# Nanobody substitutions against a DUF1440 protein

The target is a DUF1440 domain-containing protein from the Terrabacteria group.

Target sequence: MGSTTPLGAVVRGLVAGAVGTLAMDALLYARYRHGGGQENWRRWEFSGDVHGWDDAPAPAQVGRRLVEGVFQRKLPDSRARLVNNITHWAYGIVAGASYGLLAGSTSKPRVSFGPLFGAGVWATGYVVLPPAGLYKQIWKYDRVTLAKDLSAHLLYGTTTAAAFAALARR

Starting nanobody, numbered sequentially: EVQLVESGGGLVQPGGSLTLSCAASGFNFDDYNMAWYRQAPGKKRELVAGVFTKGSTSYMDSVKGRFTISRDNAKNSVYLQMNSLRAEDTAVYYCAAFHSQARYASYWGQGTLVTVSS

Modelled complex:
Amino acid sequence: MGSTTPLGAVVRGLVAGAVGTLAMDALLYARYRHGGGQENWRRWEFSGDVHGWDDAPAPAQVGRRLVEGVFQRKLPDSRARLVNNITHWAYGIVAGASYGLLAGSTSKPRVSFGPLFGAGVWATGYVVLPPAGLYKQIWKYDRVTLAKDLSAHLLYGTTTAAAFAALARR
Amino acid sequence: EVQLVESGGGLVQPGGSLTLSCAASGFNFDDYNMAWYRQAPGKKRELVAGVFTKGSTSYMDSVKGRFTISRDNAKNSVYLQMNSLRAEDTAVYYCAAFHSQARYASYWGQGTLVTVSS
């Protein structure tokens, strides 16, 4: 297949992004368990350690703002867990569609685009979220936090690129 | 180097009180949810109390009303005030830190022994 239609690139990108998100979550779960975390994979994947909006990470806060803004409803603390999980997966899948459009516009999708894409997704969070009050400016985080975050996104991007390339060969 | 150093454990009579302290270093304390866990011999480690970066707290049911968790971000410290202690509170108590934004890192202290006995 010499080129991919825009729709075909989007569909392959969505699937590739899901695969990339799964790979990223496997790394994050391994780190969680190594550090002494006690939730099994199922509970952890469904945000078992999120108790309400006060302790909710960025995906939950982004999803909260979208739902409350669009539907003009306040969400109770009991929804933070669900919203975090939905937003996390939706973001990874949608970012994969963006990758698919970009990679699909080339004659050969290359796995070497993956790390650049992953680094871009990582950087976008530190550009977009601080003005929203959801992250601090990047220079206020310690080096270990930034490196772990970046490495997880590099895995996401590389896996997404590999999955997209595999799907494009079909 | 990340360190979580617990102190304040010891032997206490039933009905007595203890205050556990955990001094943290090597990371941005303000970005971490802090918690106390405990592990009695032959039992699984269990969450006792948590204090989140925005100040809210949570407790296991059996300690509600008896234990109070707090944090002092200026001193990079978390505390567990334990009142009305019972024999079943006997355990090694561990300080733990979990990053609030990214779920990337957890750190654990070495533990401090609390024994509630006559």

All structures and outcomes are computed rather than measured, with each effect judged by comparing how modelled interfaces score.

## Candidate 1

In CDR1, Asn28 grazes target Lys136 and Lys140, while Asp31 forms a salt bridge with that same Lys136. What do p.Asn28Pro and p.Asp31Tyr do?

Prediction: The score is essentially unchanged, and the start remains the running best. Pro28 makes only glancing contacts and Tyr31 packs against target Lys136, so packing may offset the lost salt bridge.

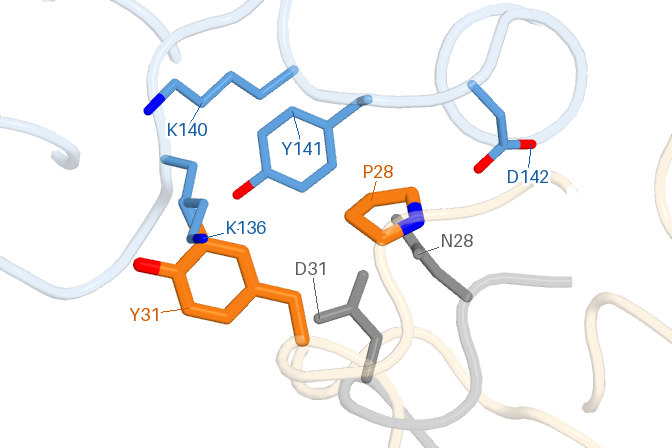
p.Asn28Pro and p.Asp31Tyr, with old side chains gray, new ones orange, and target Lys136, Lys140, Tyr141 and Asp142 blue. Throughout, dashed lines are the polar contacts of just the one model drawn; the text goes by what most predictions agree on, which may be fewer bonds.

## Candidate 2

Binder Asn28 only skims the target, and CDR3's Ala102 has no stable contact. How do p.Asn28Thr and p.Ala102Leu fare?

Prediction: Superior by the score, this becomes the running best. The pose shifts, Thr28 hydrogen-bonds to target Asp142, and Leu102 rests against target Tyr135. Binder Gln101 gains hydrogen bonds to the target backbone at Ala58 and Leu134. Either the new polar contact or the larger hydrophobic side chain could be responsible.

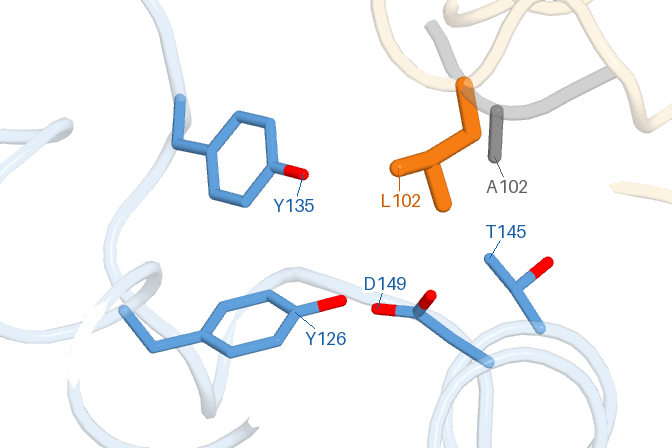
p.Ala102Leu beside target Tyr126, Tyr135, Thr145 and Asp149.

## Candidate 3

CDR1's Tyr32 brushes target Thr145, and binder Leu102 lies against target Tyr135. What follows from p.Tyr32Val and p.Leu102Val?

Prediction: Predicted affinity is far lower, and neither is kept. The binder cannot be placed reliably, so contacts offer no explanation.

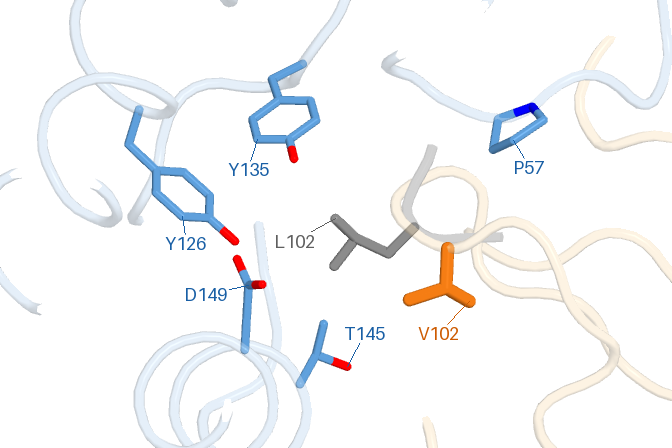
p.Leu102Val with target Tyr126, Tyr135 and Asp149.

## Candidate 4

In CDR3, Ser100 grazes target Ala56 and Pro57, while Leu102 meets target Tyr135. What about p.Ser100Met with p.Leu102Lys?

Prediction: The pair is inferior by the score. Met100 adds little, while Lys102 hydrogen-bonds to target Tyr126 and Tyr135 and pairs with Asp149. The pose shifts and backbone bonds to target Ala58 and Gly35 vanish, possibly outweighing those gains.

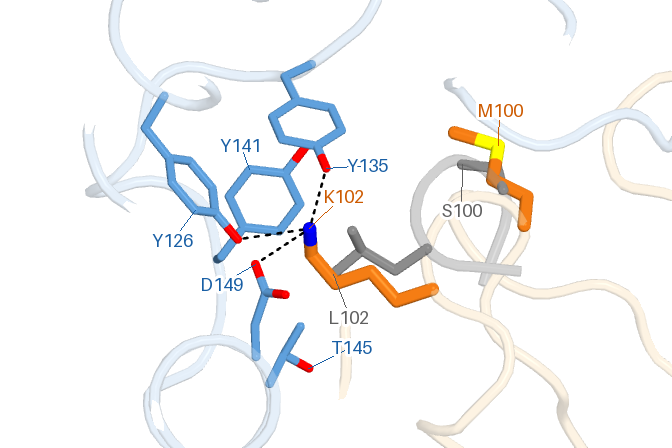
p.Ser100Met and p.Leu102Lys with target Tyr126, Tyr135, Thr145 and Asp149.

## Candidate 5

Target Asp54 and Asp55 touch CDR1's Asn33 lightly and pack against CDR2's Phe52. How do p.Asn33Glu and p.Phe52His compare?

Prediction: They lower predicted affinity. Glu33 finds no steady partner, His52 retains only target Asp55, and binder Thr28, Gln101 and Leu102 lose contacts. Adding negative charge near two aspartates may be unfavorable.

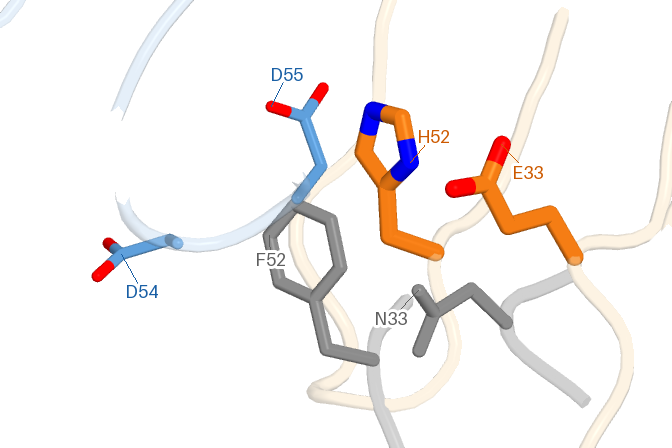
p.Asn33Glu and p.Phe52His beside target Asp54 and Asp55.

## Candidate 6

Binder Asp31 pairs with target Lys136 but lies near the like-charged Asp142; binder Leu102 contacts target Tyr135. What happens with p.Asp31Gly and p.Leu102Ile?

Prediction: This candidate is far inferior by the score. Ile102 packs against target Tyr135 and Asp149, and binder Asp30 takes over the salt bridge, but hydrogen bonds to target Asp142 and Gly35 disappear. Glycine's flexibility or isoleucine's branching may unsettle the loops.

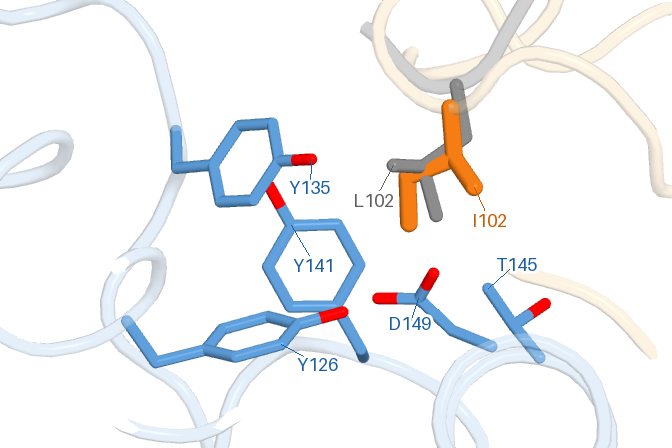
p.Leu102Ile with target Tyr126, Tyr135 and Asp149.

## Candidate 7

CDR3's Tyr104 leans on target Leu28, and binder Asp31 bridges to target Lys136. Where do p.Asp31Tyr and p.Tyr104Phe rank?

Prediction: Predicted affinity is much lower. Tyr31 packs against target Lys136, Lys140 and Tyr141, and Phe104 against target Leu28, Lys148 and Asp149, which hardly explains the drop. Candidate 1 tolerated Tyr31 in a different background, so suspicion falls tentatively on the hydroxyl removed at 104.

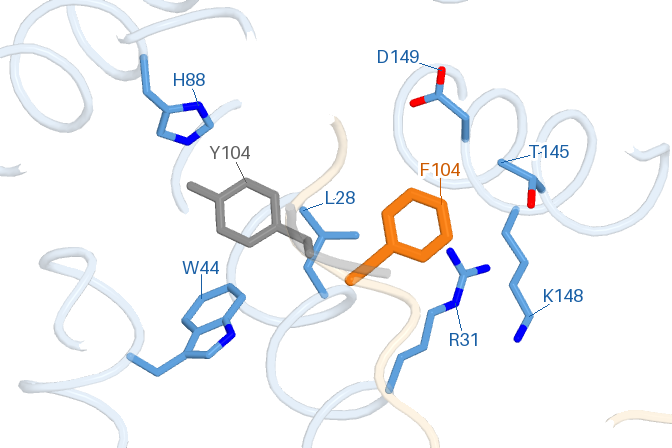
p.Tyr104Phe with target Leu28, Lys148 and Asp149.

## Candidate 8

CDR3's Ser106 skims target Tyr32 and Gly35, while binder Tyr104 meets target Leu28. What if p.Tyr104Phe comes with p.Ser106Arg?

Prediction: By the score, the result is inferior. Phe104 still reaches target Leu28, and Arg106 forms a salt bridge with target Asp49. Both Phe104 candidates fall behind, suggesting a preference for tyrosine, though neither isolates it.

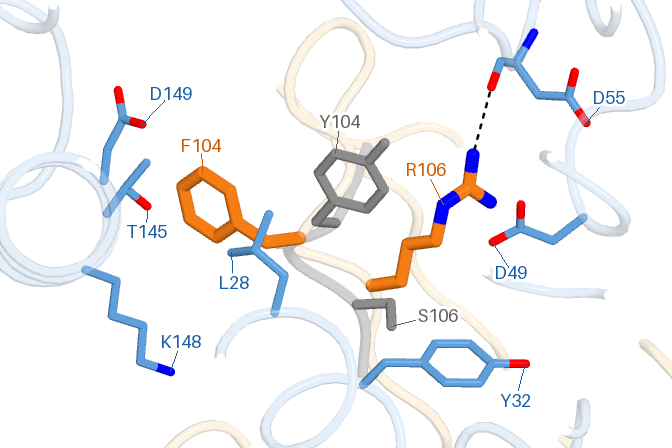
p.Tyr104Phe and p.Ser106Arg with target Leu28, Tyr32 and Asp49.

## Candidate 9

In CDR3, His99 rests on target Tyr141, and Arg103 brushes target Asp49 and Pro57. What results from p.His99Val and p.Arg103Asn?

Prediction: Predicted affinity is lower. The binder docks differently, with Val99 just reaching target Thr145 and Asn103 against target Tyr32. Losing histidine's ring packing may contribute.

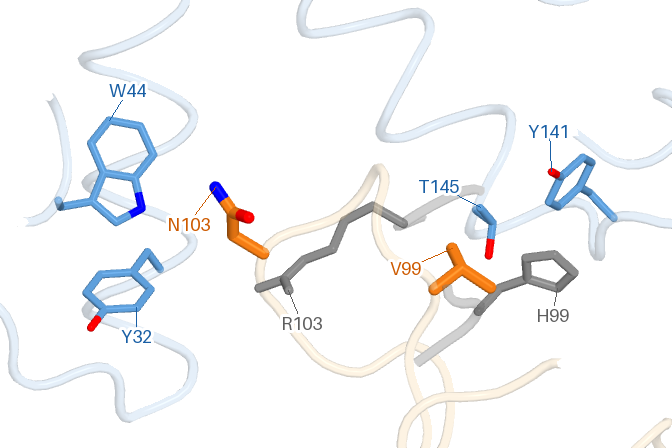
p.His99Val and p.Arg103Asn with target Tyr32, Tyr141 and Thr145, the old binder overlaid on the new pose.

## Candidate 10

In CDR1, Thr28 hydrogen-bonds to target Asp142 and Tyr32 grazes target Thr145. How do p.Thr28Lys and p.Tyr32Leu perform?

Prediction: They are inferior by the score. Lys28 bonds instead to the backbone of target Lys140, Leu32 has no lasting contact, and binder Gln101 loses its bond to target Ala58. The replacement bond probably fails to cover these losses.

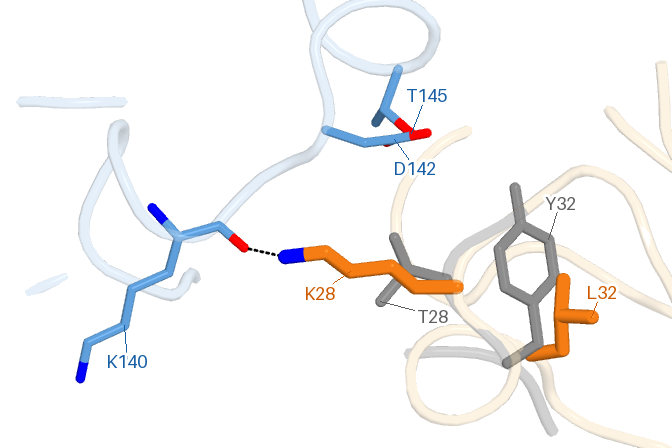
p.Thr28Lys and p.Tyr32Leu near target Lys140, Asp142 and Thr145.

## Candidate 11

CDR3's Gln101 hydrogen-bonds to target Ala58, Leu134 and Tyr141 and packs against Leu134 and Tyr135. Binder Ser100 skims target Ala56 and Pro57. What do p.Ser100Thr and p.Gln101Arg change?

Prediction: Predicted affinity comes out lower. Thr100 keeps the same light contacts, while Arg101 retains only packing with target Tyr135. The longer, charged arginine seems unable to reproduce glutamine's hydrogen bonds.

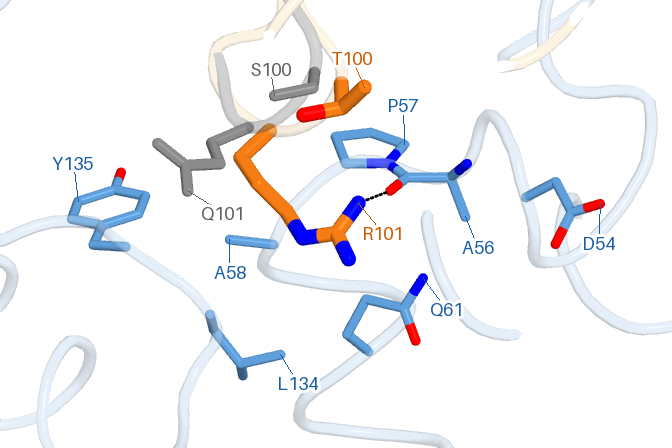
p.Ser100Thr and p.Gln101Arg with target Pro57, Ala58, Leu134 and Tyr135.

## Candidate 12

Starting again from the binder's lightly touching Ser100 and hydrogen-bonded Gln101, what is the effect of p.Ser100Phe and p.Gln101Pro?

Prediction: The design is far inferior by the score, leaving candidate 2 the running best. No dependable pose emerges. Proline lacks both glutamine's side-chain amide and a backbone NH, a plausible cause, though bulky Phe100 could also interfere.

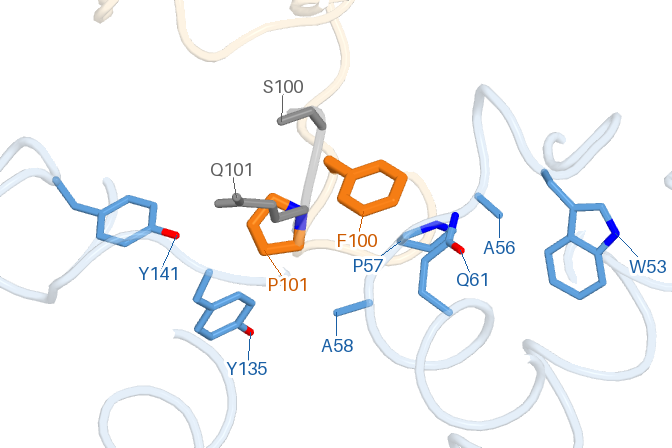
p.Ser100Phe and p.Gln101Pro overlaid on the earlier pose, with target Ala56, Pro57, Ala58 and Tyr135.

## Candidate 13

In CDR3, Arg103 makes glancing contact with target Asp49 and Pro57, and Tyr107 hydrogen-bonds to target Lys148. How do p.Arg103Glu and p.Tyr107His fare?

Prediction: Predicted affinity is higher, and both enter the running best. Glu103 packs against target Pro57, Pro59 and His88 and hydrogen-bonds to Asn84 and His88. Binder Tyr104 gains a bond to the backbone of target Glu45. His107 has no steady partner, so glutamate, a good hydrogen-bond acceptor, is the likelier contributor, though it is not tested alone.

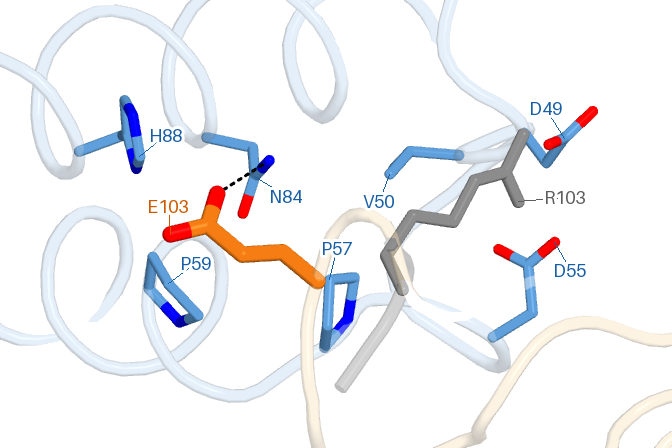
p.Arg103Glu with target Pro57, Pro59, Asn84 and His88.

## Candidate 14

CDR3's Phe98 lies against target Asp49, and binder Glu103 bonds to target Asn84 and His88. What follows from p.Phe98Leu and p.Glu103Pro?

Prediction: With far lower predicted affinity, neither is kept. Leu98 loses steady contact, and Pro103 retains only target Pro57 and Pro59. Both the missing aromatic packing and the missing hydrogen bonds may matter.

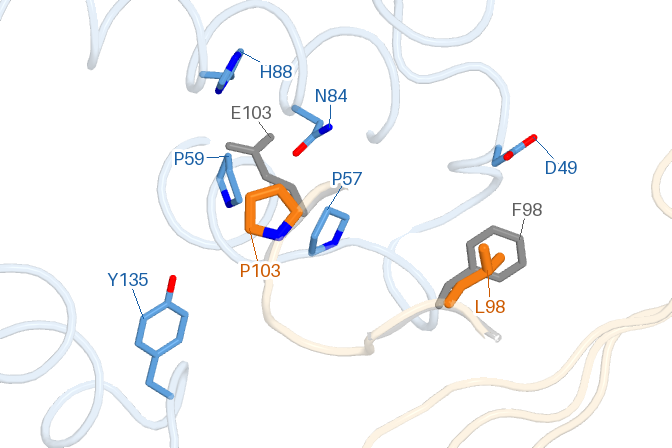
p.Phe98Leu and p.Glu103Pro with target Asp49, Pro57, Pro59, Asn84 and His88.

## Candidate 15

Neither CDR2's Ser58 nor CDR3's His107 touches the target consistently. Where do p.Ser58Arg and p.His107Tyr rank?

Prediction: They are superior by the score and carry forward. Arg58 packs against target His51 and forms salt bridges with Asp55 and Asp77, while the restored Tyr107 again bonds to target Lys148. Positive charge plausibly suits this acidic patch, but either substitution may contribute.

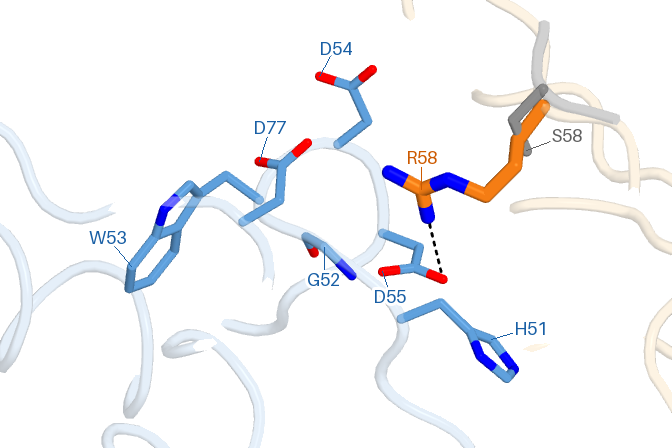
p.Ser58Arg with target His51, Asp55 and Asp77.

## What the target wants

Candidate 15 is the overall best, with far higher predicted affinity than the start. It carries p.Asn28Thr, p.Ser58Arg, p.Ala102Leu and p.Arg103Glu.

Final sequence: EVQLVESGGGLVQPGGSLTLSCAASGFTFDDYNMAWYRQAPGKKRELVAGVFTKGSTRYMDSVKGRFTISRDNAKNSVYLQMNSLRAEDTAVYYCAAFHSQLEYASYWGQGTLVTVSS

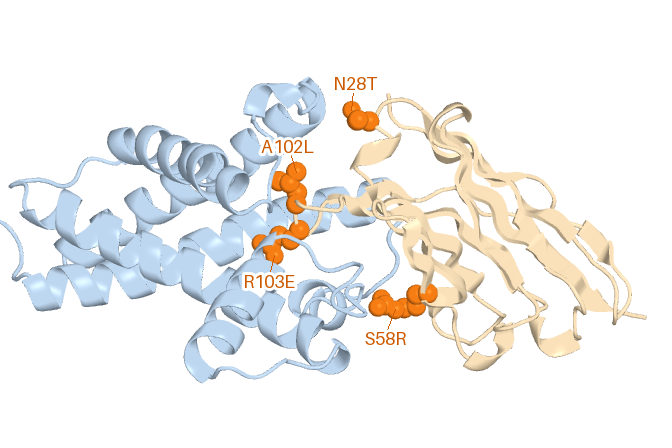
The final complex, with the target pale blue, the binder pale orange and side chains differing from the start as orange spheres.

CDR3 carries much of the modelled interface. The predictions favor aromatic rings at 98 and 99, a hydrogen-bonding glutamine at 101, leucine at 102 against target Tyr135, glutamate at 103 facing target Asn84 and His88, and tyrosines at 104 and 107. Elsewhere they favor a small hydroxyl side chain at 28, with phenylalanine at 52 and arginine at 58 beside the target's aspartates. Binder Asp31 adds a salt bridge, and framework Arg45, Leu47 and Trp108 add packing.

The predictions disfavor replacing binder Gln101, placing valine, isoleucine or lysine at 102, putting proline at 103, removing the hydroxyl at 104, or adding an acid at 33. Because substitutions come in pairs, each single-position preference remains an inference. A new salt bridge is no guarantee of higher predicted affinity, particularly when backbone hydrogen bonds are lost elsewhere.